# Nanobody recognition of S-adenosylmethionine decarboxylase

The target is S-adenosylmethionine decarboxylase from Hyphomicrobiales.

Target sequence: MKFVNEGEFRVRQLFVDAYGCNMDLSDVDKIAAVAERGILSVGAQIRNRATEYFQPHGATIVYILAESHVIITTWPEYKYAAIDVLLCNLSMDPRRVSEEVIKLLSPSDINEQLIDRLIYTEGQNLESSQKMFEGAAE

Starting nanobody, numbered sequentially along the chain: QVQLQESGGGLVQAGGSLRLSCAASGYTISSDSVGWYRQAPGKEREFVAAIGSDDGTDYADSVKGRFTISRDNAKNTVYLQMNSLKPEDTAVYYCAAIKTDPDFGQYWGQGTQVTVSS

Co-folded model of the target and the binder:
Amino acid sequence: MKFVNEGEFRVRQLFVDAYGCNMDLSDVDKIAAVAERGILSVGAQIRNRATEYFQPHGATIVYILAESHVIITTWPEYKYAAIDVLLCNLSMDPRRVSEEVIKLLSPSDINEQLIDRLIYTEGQNLESSQKMFEGAAE
Amino acid sequence: QVQLQESGGGLVQAGGSLRLSCAASGYTISSDSVGWYRQAPGKEREFVAAIGSDDGTDYADSVKGRFTISRDNAKNTVYLQMNSLKPEDTAVYYCAAIKTDPDFGQYWGQGTQVTVSS
Repeated sequence: MKFVNEGEFRVRQLFVDAYGCNMDLSDVDKIAAVAERGILSVGAQIRNRATEYFQPHGATIVYILAESHVIITTWPEYKYAAIDVLLCNLSMDPRRVSEEVIKLLSPSDINEQLIDRLIYTEGQNLESSQKMFEGAAE
Repeated sequence: QVQLQESGGGLVQAGGSLRLSCAASGYTISSDSVGWYRQAPGKEREFVAAIGSDDGTDYADSVKGRFTISRDNAKNTVYLQMNSLKPEDTAVYYCAAIKTDPDFGQYWGQGTQVTVSS
């Protein structure tokens, strides 16, 4: 458990667009191997993996983690891949997951966006908290 | 039933070496990702090292250059060679494996105690 200094609970989500990937993006097993090593390195627990292959090309790999996820989607015909890393613990750096995957993809250009998502702020009144957490709190 | 068994822990003086083993039974570990983690009393479990199904490796900054993870597929075992041990390496060490065949799963060993005395 970590403490949030101002009574807030935040998670981080990293979005990466990888352009001009210089690897065989149909090699889903290789991409999965590198992604899994990254997930292990941040100490996240993998609960499940789902893979869906698209016709005629590409795939989505989804890792369901304890309270988080990692998603990688490829479009080999455009030499493009998307990486989405949501981690539930601020001590877990989503870049540790993404950077080894990015090295494997060997892109000519990337776009990154790191977003903090506010889940809870201490001091919210009960009605606001119930609206935000209705169903879970009961 | 998939089982992972850690071994090789014990008491060692600072500066010494130990080799931990993670042996799999009921399942073949050869193409899976395996991680080593450690947990000291009163602290959260932390990452130590991982070896991927592609044999790529990764290490926590605190152990880089001192620890080496490796795999021996003939023995169905993953090793953690720990050199230049420090008192702060004292912890229970766990291995975990990601199995992908026939069904996806993540499995943990029971842990082995490593104690480094000054």

Every structure and binding outcome here is a computed prediction, and none has been measured.

## The target's loop and helix

The first mutant carries Q106→G in CDR3, where the binder's glutamine hydrogen-bonds to the backbone of target I46. Against the starting design, our first incumbent, the predicted advantage goes to the incumbent. The mutant has no reliable pose. A side chain reaching this target loop probably helps seat CDR3, and glycine offers only flexibility.

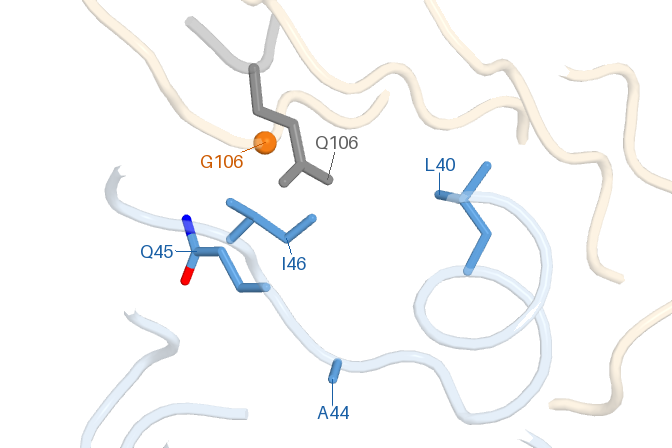
Q106→G near target L40, A44, Q45 and I46, with the old side chain in gray, the new in orange and target residues in blue. Here and below, any dashes link polar atoms that lie close in one sampled model; a bond that most other predictions lack is treated as absent in the text.

T57→W enlarges a CDR2 residue that only grazes R37 on the target helix. Predicted binding is on par with that of the incumbent, which stays. W57 hydrogen-bonds to target R37 through its backbone, so the indole itself seems to add little.

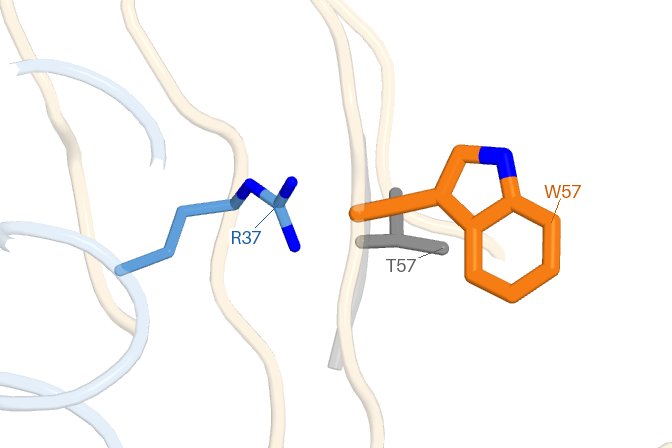
T57→W beside target R37.

A50→V alters a CDR2 alanine resting on target L40. With valine in place, the binder is expected to bind better, and this mutant becomes the incumbent. V50 touches both target L40 and R37, probably filling space beside the leucine and the arginine's aliphatic stem. Binder D61 gains a salt bridge to target R96, although binder Y37 loses its hydrogen bond to the target L40 backbone and binder I98 leaves target E36 and I46.

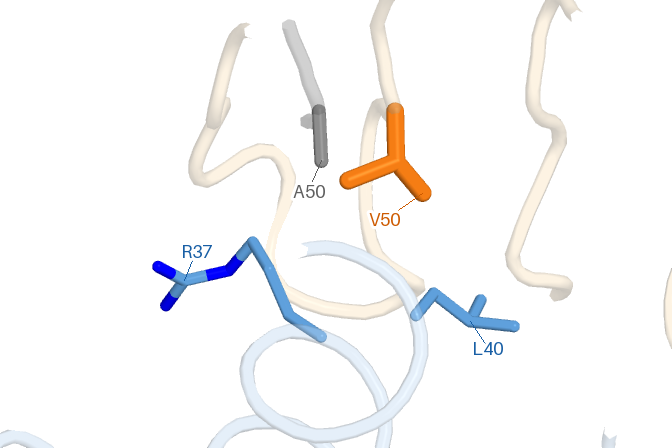
A50→V with target R37 and L40.

## The CDR loops and their contacts

The next mutant combines T28→S, S31→T, V50→A and D101→Y. Of the old residues, only V50 has steady contacts, with target R37 and L40. For this variant, predicted binding deteriorates. A50 scarcely reaches either residue, and the other substituted positions remain out of contact. Binder Y37 regains its hydrogen bond, while binder D58 loses contact with target S41. Losing valine is the likeliest cause, given its benefit when introduced alone.

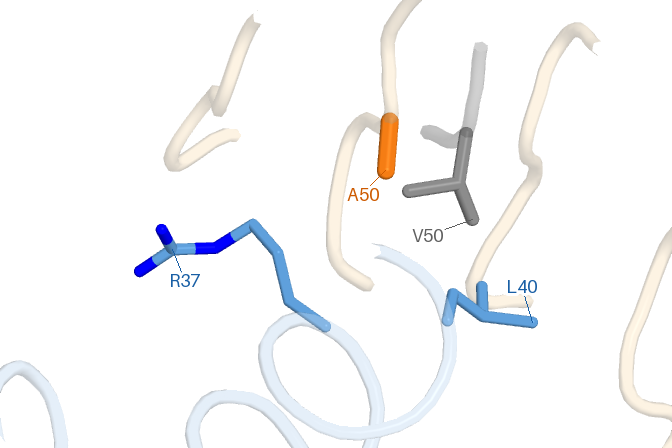
V50→A with target R37 and L40.

G52→A changes a CDR2 glycine that brushes target R37, and F104→Y a CDR3 ring lying on target I46, R47 and N48. The modelled result is weaker binding. A52 now presses on target R37, Y104 trades target R47 for R49, and the salt bridge from binder D54 to target R37 disappears. The added methyl may disturb the arginine, though the substitutions cannot be separated.

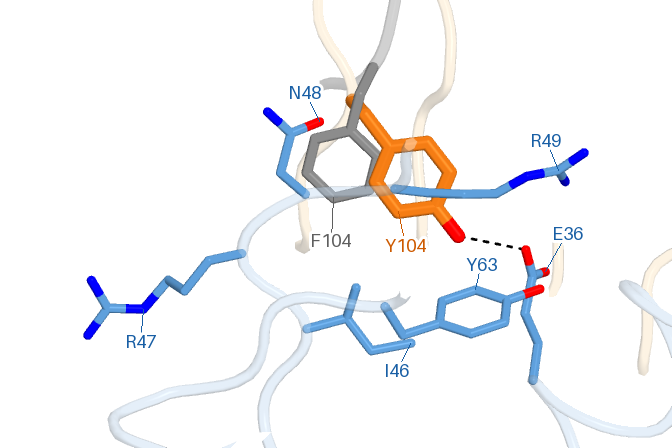
F104→Y among target E36, I46, R47, N48, R49 and Y63.

D54→F, T100→D, F104→Y and Q106→M come together. D54 pairs with target R37 and touches A33, T100 rests on target R49, F104 covers the target's I46–N48 stretch, and Q106 now only skims target Q45 and I46. Our model suggests that this set severely hinders recognition. No dependable complex emerges. Phenylalanine cannot replace the aspartate's charge pairing, which is one possible cause among several.

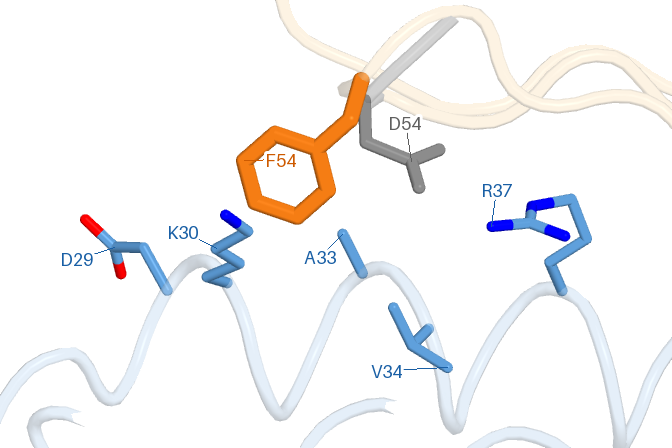
D54→F, overlaid on the incumbent's pose, near target K30, A33 and R37.

T100→I replaces the CDR3 threonine lying against target R49. Compared with the incumbent, the mutant is at a predicted disadvantage. I100 still touches target R49, so the contacts do not explain the loss. A hydroxyl may simply suit this charged neighborhood better than extra hydrocarbon.

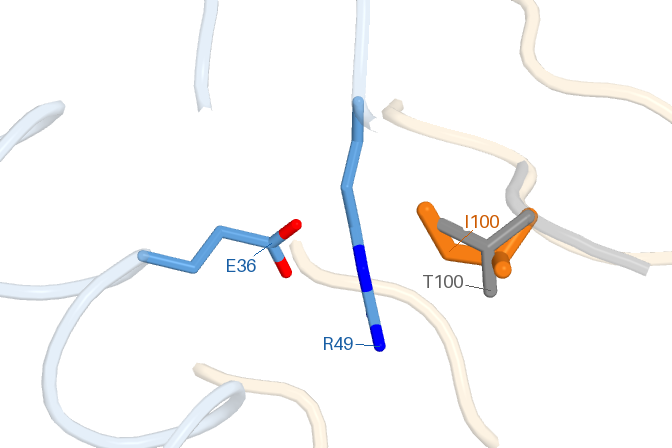
T100→I with target E36 and R49.

## Around target R37

V50→A, G56→I, D103→E and G105→A form the next mutant. V50 sits against target R37 and L40, G56 lightly touches target R37, and the CDR3 pair has no steady partner. Predicted binding is far worse than the incumbent's. The model cannot place this binder with confidence. Besides giving up valine's packing, it replaces glycines that may allow the loops their shapes.

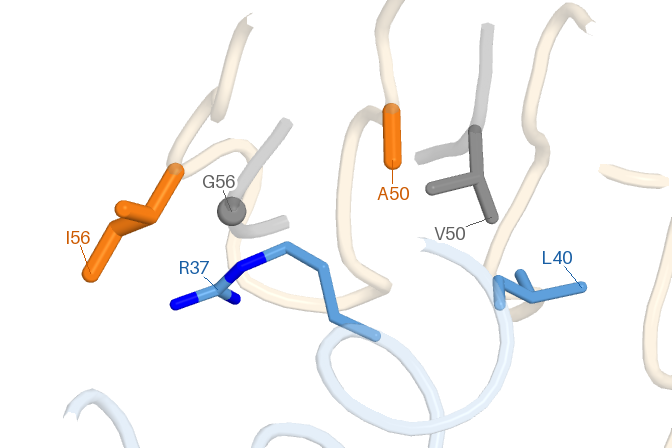
V50→A and G56→I with target R37 and L40.

D58→W changes a CDR2 residue lying against target R37 and S41, while Q106→H changes the glutamine skimming target Q45 and I46. With both in place, the binder is expected to bind much worse. Its position on the target becomes uncertain. Tryptophan may be too large to fit beside the helix, but histidine could share the blame.

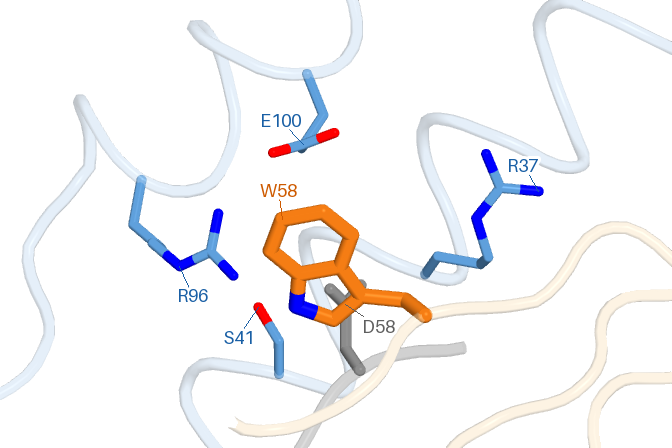
D58→W near target R37, S41, R96 and E100.

D54→Q and G56→Q alter the CDR2 residues that respectively pair with and graze target R37. They accompany I98→Y, at a contact with target L40, and F104→T, at the ring covering target I46–N48. For this variant, computed binding deteriorates sharply. No trustworthy pose remains. Removing both a charge partner and a broad aromatic surface plausibly weakens the helix and strand contacts at once.

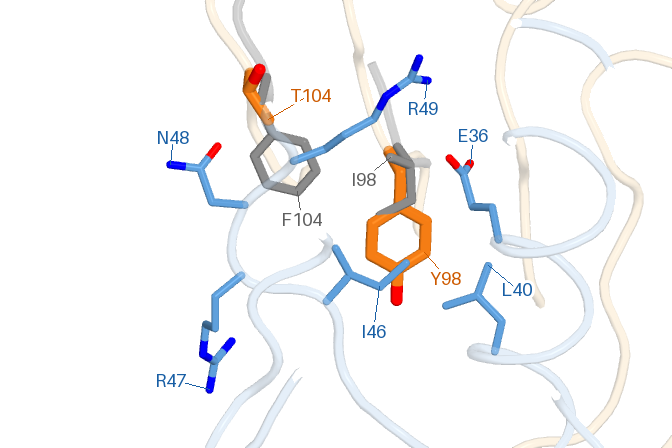
I98→Y and F104→T, overlaid on the incumbent's pose, with target E36, L40 and I46–R49.

Another mutant joins S33→L, D54→S, G56→T and I98→L. In CDR1, binder S33 hydrogen-bonds to target E36. Binder D54 and G56 meet target R37, and binder I98 rests on target L40. The prediction is that binding falls steeply. The arrangement of the complex is unresolved. Leucine cannot donate serine's side-chain hydrogen bond and serine lacks aspartate's charge, so lost polar pairing is a reasonable suspect.

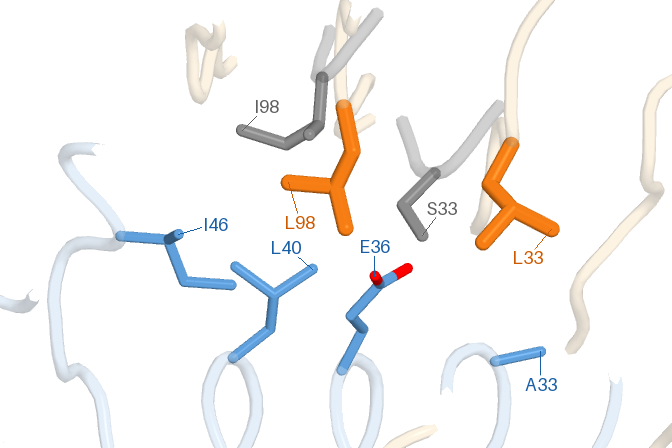
I98→L and S33→L with target A33, E36, L40 and I46.

S53→N and T57→S change CDR2 residues that make only glancing contact with target A33 and R37, respectively. Our model suggests that recognition is essentially unaffected, and the incumbent stays. The new contacts are just as faint, consistent with tolerant positions at the rim.

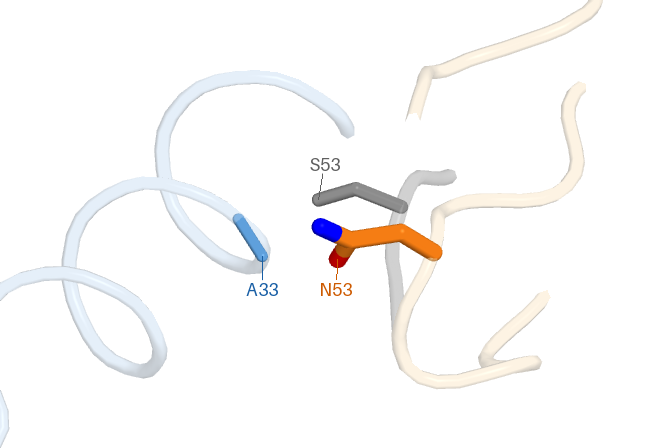
S53→N beside target A33.

## The L40–I46 patch and its borders

D58→T replaces the aspartate against target R37 and S41, and Q106→M the glutamine at the edge of target Q45 and I46. Against the incumbent, the predicted advantage goes to the mutant, and both substitutions carry forward. T58 hydrogen-bonds to target R37, and M106 settles against target Q45. Binder Y37 recovers its bond to the target L40 backbone, and binder I98 again reaches target E36 and I46. A compact hydroxyl and a flexible nonpolar chain may together seat the binder better, but neither can take sole credit.

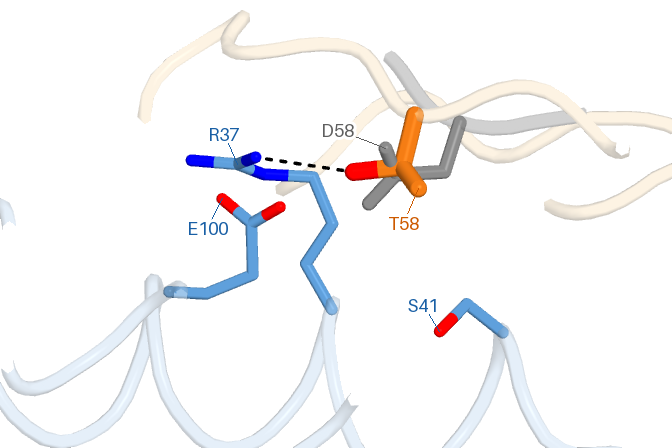
D58→T near target R37, S41 and E100.

T28→S, I29→L and S31→T change CDR1 residues without steady contacts, while I98→V shortens a CDR3 side chain touching target E36, L40 and I46. Predicted binding is better than the incumbent's, and this mutant takes over with all its substitutions. The changed CDR1 residues still have no steady partner. V98 keeps target E36 and L40, while binder M106 picks up target I46, perhaps using space that isoleucine has vacated.

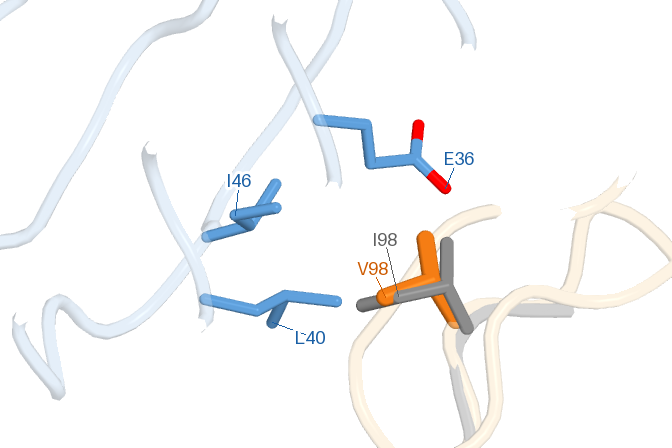
I98→V with target E36, L40 and I46.

V98→I alone restores the longer side chain where valine meets target E36 and L40. With isoleucine back, the binder is expected to bind worse, so valine stays. I98 reaches target I46 again, and binder D61 forms a salt bridge to target R96, yet these additions bring no net benefit. The reversal isolates valine's advantage in this background. Contacts alone do not explain it, though a better fit beside binder M106 might.

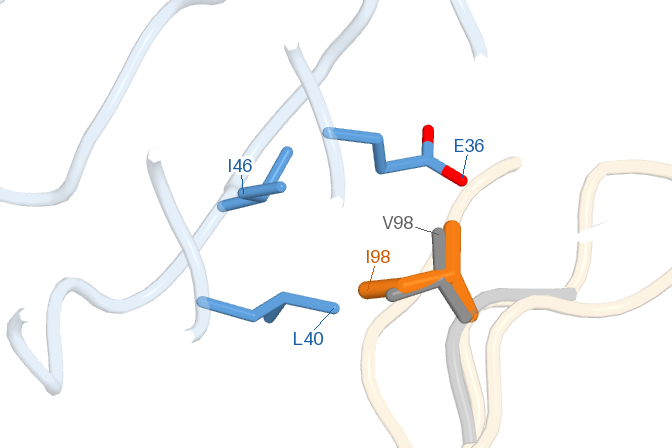
V98→I with target E36, L40 and I46.

D54→Q changes an aspartate that now forms salt bridges with target K30 and R37 and touches A33. With it comes T58→V, at the threonine hydrogen-bonded to target R37. For this variant, predicted binding deteriorates greatly. No convincing pose is found. Both replacements roughly preserve size while removing a charge or hydroxyl, suggesting that this basic patch needs polar complementarity as well as shape.

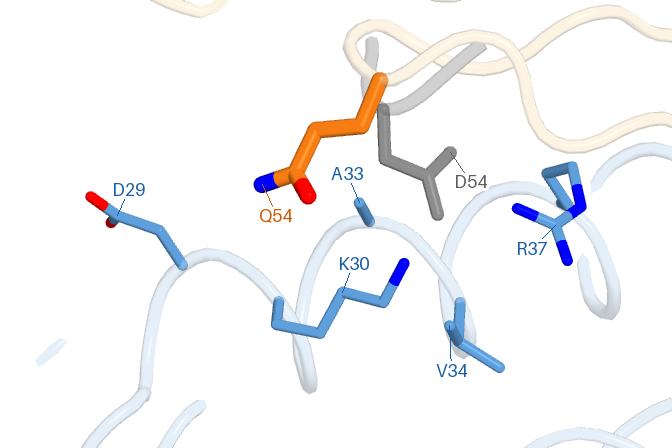
D54→Q, overlaid on the incumbent's pose, near target K30, A33 and R37.

G52→Y enlarges the glycine grazing target R37, and F104→D replaces the ring spanning target I46 through R49. The modelled outcome is a large loss of binding. The mutant cannot be positioned reliably. Tyrosine may crowd the arginine, while aspartate, despite the nearby target arginines, probably cannot replace the ring's packing.

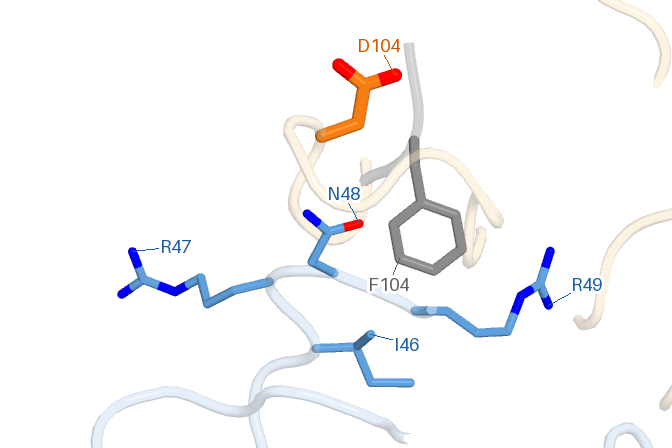
F104→D, overlaid on the incumbent's pose, with target I46, R47, N48 and R49.

## The whole interface

The best design carries T28→S, I29→L, S31→T, A50→V, D58→T, I98→V and Q106→M. It has a confidently modelled interface and is predicted to bind far better than the starting nanobody.

Its sequence: QVQLQESGGGLVQAGGSLRLSCAASGYSLSTDSVGWYRQAPGKEREFVAVIGSDDGTTYADSVKGRFTISRDNAKNTVYLQMNSLKPEDTAVYYCAAVKTDPDFGMYWGQGTQVTVSS

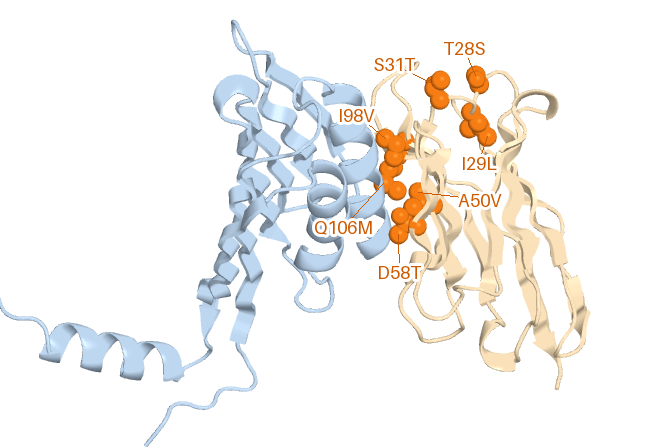
The final complex, with the target in pale blue, the binder in pale orange and side chains that differ from the start as orange spheres.

The predictions favor a snug nonpolar surround for target L40, supplied by binder V50, V98, M106 and framework F47, with framework Y37 hydrogen-bonding to that leucine's backbone. Size matters: valine outperforms alanine at binder position 50 and isoleucine at 98. Binder M106 also reaches target Q45 and I46, and F104 lays an aromatic ring along the target's I46–R49 stretch.

Along the helix, the predictions favor matched polar groups: the acidic binder D54 for target K30 and R37, and small hydroxyl side chains at binder 58 for target R37 and binder 33 for target E36. Binder positions 53 and 57 appear tolerant.

They disfavor glycine at binder 106 and isoleucine at 100. Mutants that neutralize D54, replace F104, enlarge G52 or G56, or put tryptophan or valine at 58 also fare worse in prediction, although each of these warnings rests on combined substitutions.